Scientist: What surface does this nanobody cover on its target, a DUF3617 family protein from Sedimenticola?

The target sequence is MLYHLTLTTILLLLSVASHAEGIKLTPGKWQIEVTSSMSMMPQPIIKKLEECITADQLSPAELMKDTGSCKVSDINSSGNKLSWKMICKHHGGEMAGSGQFTSQGSQMNGQMEMAMDLSGQKLTILNKWSGKRMGPCN

The starting nanobody is EVQLVESGGGLVQPGGSLRLSCTASGMANFILHMGWYRQAPGNQRELAATIIGDDQTFYADSVKGRFTISRDKNTVYLQMNSLKPEDTAVYYCHLFGEINPFFTMLYWGQGTQVTVSS

Backbone model:
Amino acid sequence: MLYHLTLTTILLLLSVASHAEGIKLTPGKWQIEVTSSMSMMPQPIIKKLEECITADQLSPAELMKDTGSCKVSDINSSGNKLSWKMICKHHGGEMAGSGQFTSQGSQMNGQMEMAMDLSGQKLTILNKWSGKRMGPCN
Amino acid sequence: EVQLVESGGGLVQPGGSLRLSCTASGMANFILHMGWYRQAPGNQRELAATIIGDDQTFYADSVKGRFTISRDKNTVYLQMNSLKPEDTAVYYCHLFGEINPFFTMLYWGQGTQVTVSS
Repeated sequence: MLYHLTLTTILLLLSVASHAEGIKLTPGKWQIEVTSSMSMMPQPIIKKLEECITADQLSPAELMKDTGSCKVSDINSSGNKLSWKMICKHHGGEMAGSGQFTSQGSQMNGQMEMAMDLSGQKLTILNKWSGKRMGPCN
Repeated sequence: EVQLVESGGGLVQPGGSLRLSCTASGMANFILHMGWYRQAPGNQRELAATIIGDDQTFYADSVKGRFTISRDKNTVYLQMNSLKPEDTAVYYCHLFGEINPFFTMLYWGQGTQVTVSS
């Protein structure tokens, strides 16, 4: 009679955590325009990129996996929209911010805004993107 | 992780020259721009010079004609000529880099002191 309660509790805890953390993304060849701006810089930087995206889902954790120094929180996924908060630490200080991502069919849009305190001076960066799916990857 | 290692600061007399360098490690291929900000005592940090990609440069008005920025891959250099007492500051290397198409990061060095004094 003692073995029934412990297994059920462990299984329920493991199964709840994993599934609401991302949005669907259509695999394919995407053209993406990224506008990056920073306070204290004269102008934004605009880049046009082509990317082959093979994943069919995107999460904030996957988007930020290569940073090594960022922790993601307050993830909210509702329909075709995704939002989150983040804190990134490195040798030069800490940046805190938020992100948004929308993807539907052959369109994507998003932004990330982060801020850092430089001894009472606020530095912000804003990265905005829009993308269009052009077809399958080659 | 990305690290910026700065060198070349020091004490110099007015009219002298210094050459700063800064090398990034941990991020090889997605640098949007690198450059130098400076912060004098009691002041806010301000742009001194920056280079976008390999060739587009921007300078603060106060350093135009005296400072030259250049970049070779992950290393940025600041040649500072005709130095003035007003150039006395901590000089911070900065890097604005793309981790992936959706995410950029701003990185700072520890700073190197430049002192222009008789």

Colleague: It covers a largely hydrophobic face of beta strands, bordered by loops and a short helix. All structures and binding effects here are computed predictions, not measurements. Numbering runs sequentially along each chain, without an antibody scheme.

Scientist: Is the L32M+P101R+F102E mutant predicted to strengthen or weaken binding?

Colleague: To weaken it greatly, so the starting design remains the current lead. Originally, binder L32 touches target K47, binder P101 meets target E51, and binder F102, in CDR3, sits among target I32, L63, F101, M108 and W129. The mutant cannot be placed reliably. A charge in that oily pocket is plausibly costly, but no swap is tested alone.

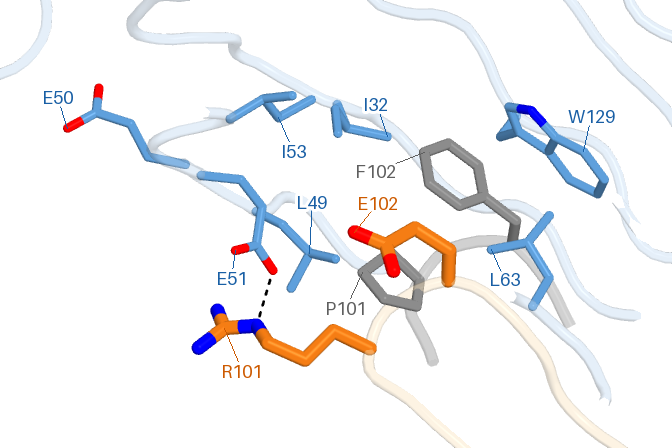
F102E and P101R near target I32, E51, L63 and W129, with old side chains gray, new ones orange and target residues blue. The close-ups each come from a single predicted structure, whose polar contacts are dashed; the text goes by what most predictions agree on, which may be fewer bonds.

Scientist: Is binding worse or better with E98L?

Colleague: Better, by prediction, and this becomes the current lead. Binder E98, in CDR3, forms a salt bridge with target K47. Leucine gives that up and only grazes target V34, S36, L49 and N127, while binder F30 gains contact with target L49. A nonpolar side chain may suit this patch because covering a charge means stripping away its water.

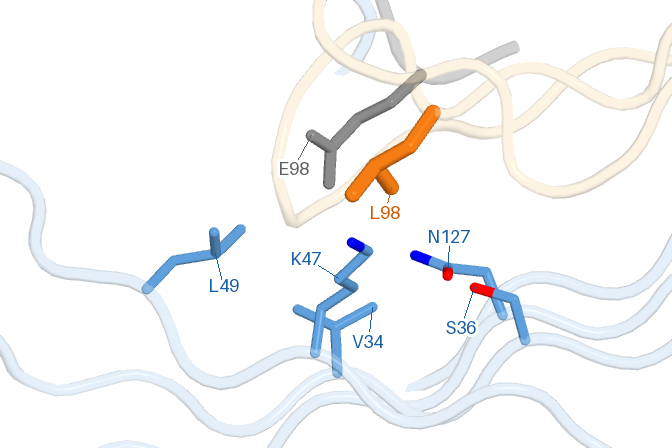
E98L with target V34, S36, K47, L49 and N127.

Scientist: After F30L+F96I+P101N, does the binder attach better?

Colleague: No, it is expected to attach far less well. Binder position 30, in CDR1, still touches target L49. In CDR3, position 96 trades target S36, S37 and I125 for M38, and position 101 loses target I32, L49 and a backbone hydrogen bond to N127. The CDR3 losses seem the likelier cause.

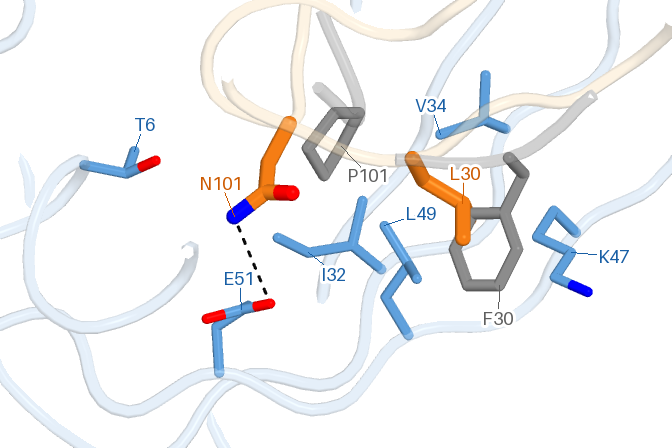
P101N and F30L with target I32, K47, L49 and E51.

Scientist: Would A28N+H33A+N100T be preferred over the current lead?

Colleague: Yes, it is predicted to bind better, and all three swaps carry forward. In CDR1, position 28 makes no lasting contact either way, and A33 only brushes target M41, where histidine rests on M41 and I45. In CDR3, T100 keeps asparagine's hydrogen bond to the target L63 backbone and adds contact with target M64 and K65. That packing may help, though the credit cannot be divided.

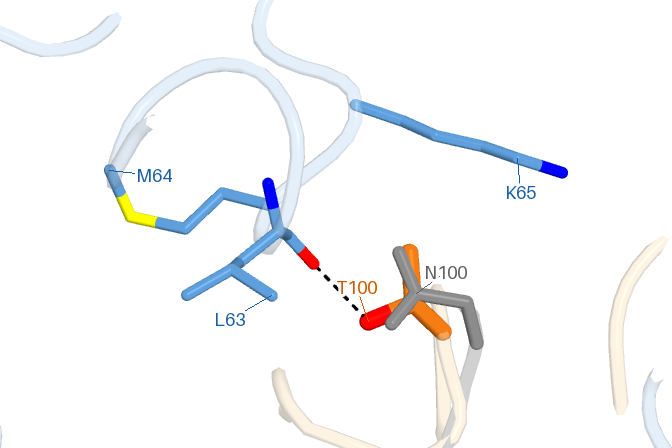
N100T with target L63, M64 and K65.

Scientist: How would F103M change engagement with the target?

Colleague: It weakens modelled engagement. Binder F103, in CDR3, lies against target M64, C88, M112 and M114. Methionine keeps the target methionines but exchanges C88 for T67, and binder T100 loses target M64 and K65. In this design, the ring may help seat the neighbouring loop residues.

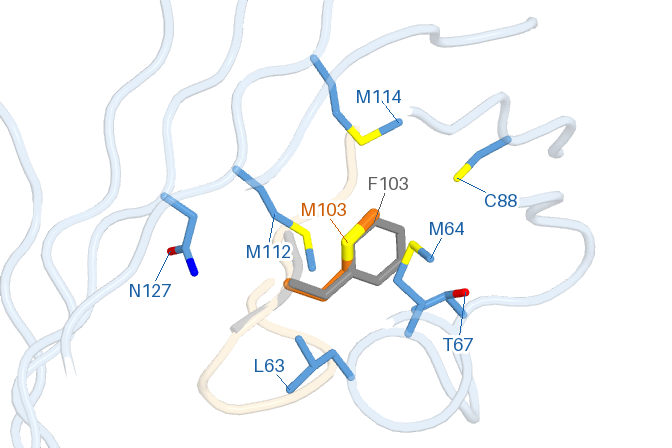
F103M with target M64, T67, C88, M112 and M114.

Scientist: Your verdict on F30I: tighter, looser or the same?

Colleague: About the same in the prediction, so the current lead stands. Binder F30 rests on target L49, whereas isoleucine skims target K47 and L49. Binder F102 also loses a backbone hydrogen bond to target N127. The CDR1 ring appears to contribute little.

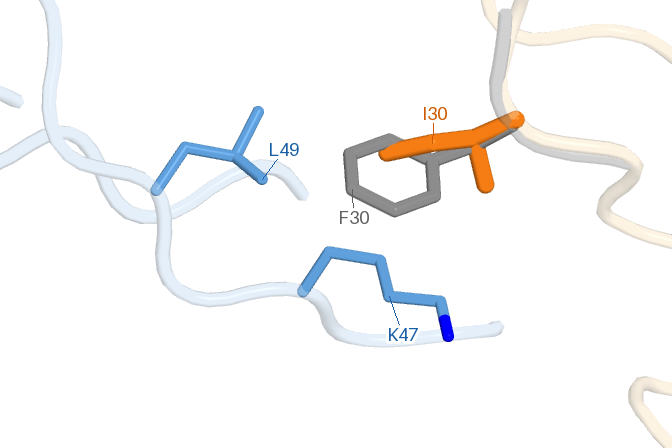
F30I with target K47 and L49.

Scientist: Is L98P+F103G predicted to strengthen or weaken binding?

Colleague: To weaken it sharply. Binder position 98 still touches target V34, but glycine at 103 abandons target M64, C88, M112 and M114, scarcely reaching L63, and the binder shifts. Lost packing is one likely cost; proline and glycine may also reshape CDR3.

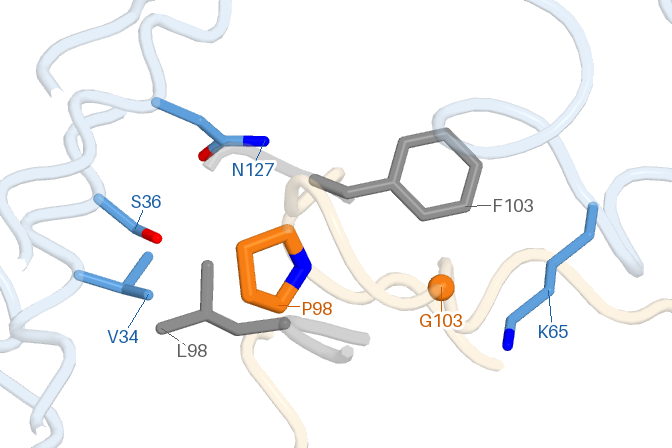
F103G and L98P with target V34, S36, K65 and N127, the old binder laid onto the new pose.

Scientist: Is binding worse or better with A33N+F96Y+F102I?

Colleague: Far worse, as computed. Binder N33 reaches target I45, while binder Y96 keeps target I125 but trades S36, S37, M38 and M41 for I45. Binder I102 loses target I32, M108 and the backbone hydrogen bond to N127. Isoleucine is hydrophobic but may underfill the pocket, although the other swaps could share the blame.

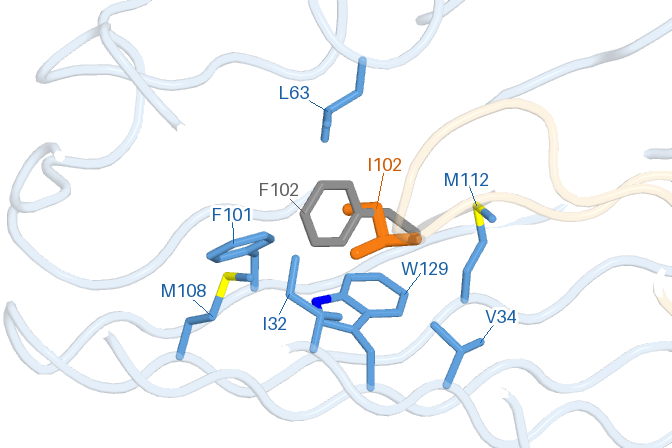
F102I with target I32, L63, F101, M108 and W129.

Scientist: Does the binder attach better after I52H+F102H?

Colleague: No, predicted attachment is much poorer. In CDR2, position 52 keeps target I45 but loses M41. Binder H102 retains target L63, W129 and the backbone bond to N127, yet loses I32, F101 and M108. A smaller, more polar ring probably suits this pocket poorly, though its effect is not isolated.

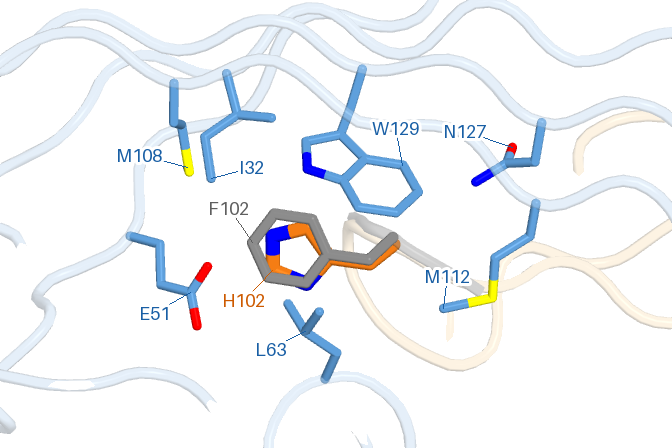
F102H with target I32, L63, M108, N127 and W129.

Scientist: Would G53D+T104A be preferred over the current lead?

Colleague: Yes, it is expected to bind better, and both swaps are kept. Binder G53, in CDR2, has no stable contact, whereas aspartate forms a salt bridge with target K47. In CDR3, alanine at 104 touches target N127 just as threonine does. The new charge pair is an appealing explanation, but either swap could contribute.

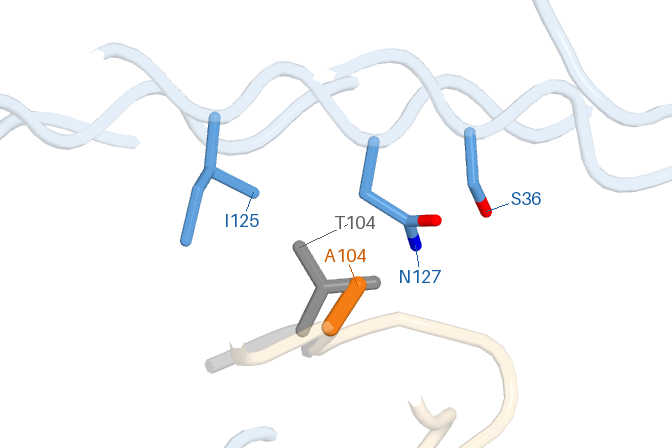
T104A with target S36, I125 and N127.

Scientist: How would F103M change engagement in this new lead?

Colleague: It leaves predicted engagement about unchanged, so phenylalanine stays. Both side chains contact target M64, M112 and M114. Here the ring already lacks its contact with target C88, which may be why methionine costs less than before. A swap's effect can depend on its surroundings.

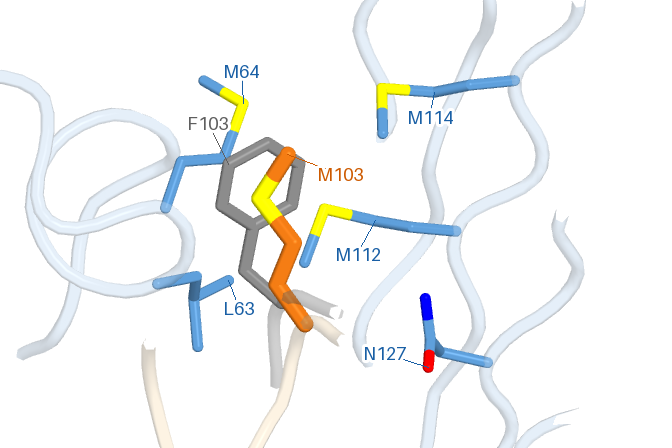
F103M with target L63, M64, M112 and M114.

Scientist: And F96Y: tighter, looser or the same?

Colleague: Looser, by prediction. Binder F96 touches target S36, S37, M38, I45 and I125. Tyrosine exchanges M38 for M41 and hydrogen bonds to the target S37 backbone, while binder W108 loses packing against target H90 and H91. The new bond may not repay burying a hydroxyl and disturbing other contacts.

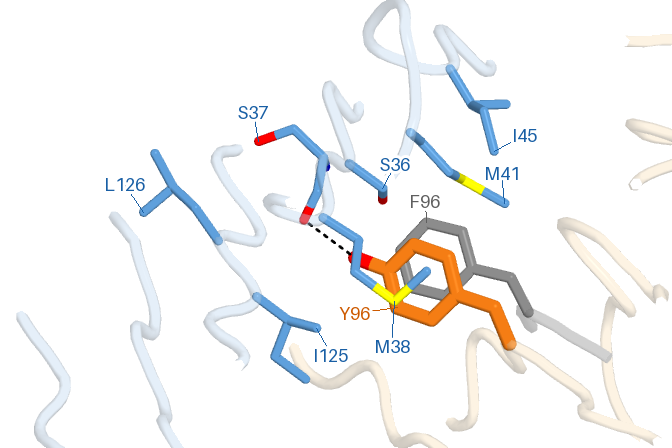
F96Y with target S36, S37, M38, M41, I45 and I125.

Scientist: Is F58W+F96W+I99T predicted to strengthen or weaken binding?

Colleague: To weaken it. In CDR2, W58 keeps target P42 but loses Q43. Binder W96 gains target M41 and loses I125, and binder T99 replaces packing against target K65 with a hydrogen bond to the M64 backbone. The bulkier rings may fit less well, but the contacts single out no cause.

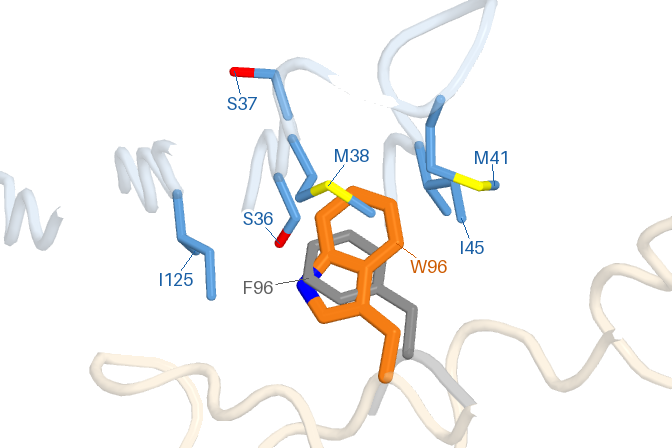
F96W with target S36, M38, M41, I45 and I125.

Scientist: Is binding worse or better with L98T?

Colleague: Much worse in the model. Binder L98 leans on target V34, while threonine finds no steady partner. Binder P101 also loses target I32, and binder F102 loses target F101. The shorter, more polar side chain seems to unsettle CDR3, so a modest contact can matter greatly.

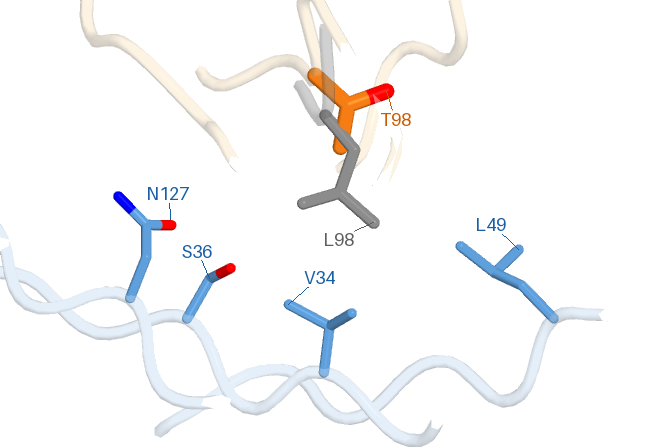
L98T with target V34, S36, L49 and N127.

Scientist: After D53E+L98M+A104H, does the binder attach better?

Colleague: No, it is predicted to attach less well. Binder E53 preserves the salt bridge to target K47, binder M98 reaches beyond target V34 to K47 and L49, and binder H104 adds a hydrogen bond to target S36. Elsewhere, binder L32, T50 and F96 lose target K47, P42 and I45, respectively. These mixed changes do not clearly explain the decline.

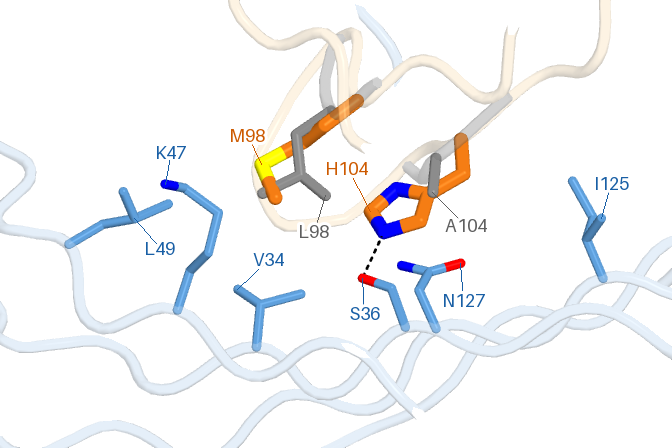
L98M and A104H with target V34, S36, K47, L49 and N127.

Scientist: Would I52L+F96L+F102K be preferred over the current lead?

Colleague: No, the current lead is expected to bind far better. Binder position 52 still meets target I45, but binder L96 only grazes the strand residues that phenylalanine covers. Binder K102 forms a salt bridge with target E51 and keeps much of the pocket, losing I32 and the backbone bond to N127. Burying a charge and loosening position 96 could both hurt.

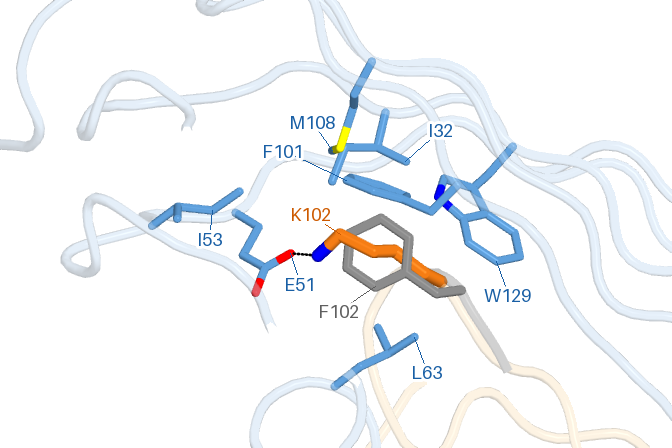
F102K with target I32, E51, L63, F101, M108 and W129.

Scientist: Which design comes out best overall?

Colleague: The one carrying A28N+H33A+G53D+E98L+N100T+T104A. It is predicted to bind far better than the start, with a confidently modelled interface.

Its sequence is EVQLVESGGGLVQPGGSLRLSCTASGMNNFILAMGWYRQAPGNQRELAATIIDDDQTFYADSVKGRFTISRDKNTVYLQMNSLKPEDTAVYYCHLFGLITPFFAMLYWGQGTQVTVSS

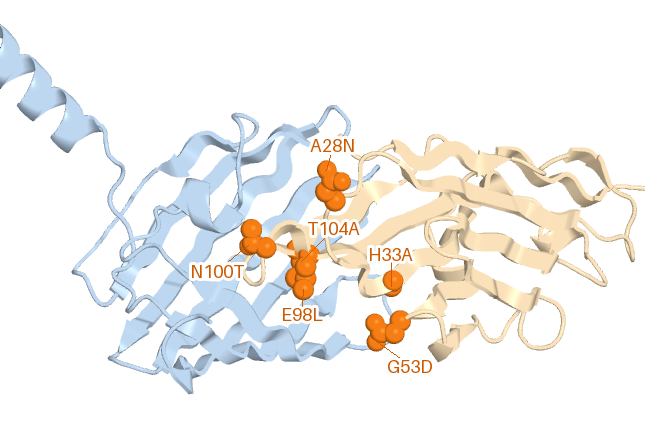
The final complex, with the target pale blue, the binder pale orange and side chains that differ from the start as orange spheres.

Scientist: So what does this target want from a binder?

Colleague: The predictions favor a largely hydrophobic CDR3 spread across the strands. That means phenylalanine at binder 102, in the pocket of target I32, L63, F101, M108 and W129; phenylalanine at 96, over target S36, M38 and I125; and leucine at 98, beside target V34. Binder 103 suits a sizeable nonpolar side chain against the target methionines, with phenylalanine more dependable than methionine. Backbone hydrogen bonds tie binder P101 and F102 to target N127, while binder L106 and framework W108 cover target H90 and L123.

Around that core, the predictions favor threonine at binder 100 near the target helix and aspartate at 53 facing target K47, though both arrive alongside other swaps. They disfavor glutamate or threonine at 98 and tyrosine at 96. Every mutant that replaces binder F102 or P101, or puts glycine at 103, also fares far worse, always with accompanying changes. Avoid trading well-fitted hydrophobic packing for an extra hydrogen bond or salt bridge.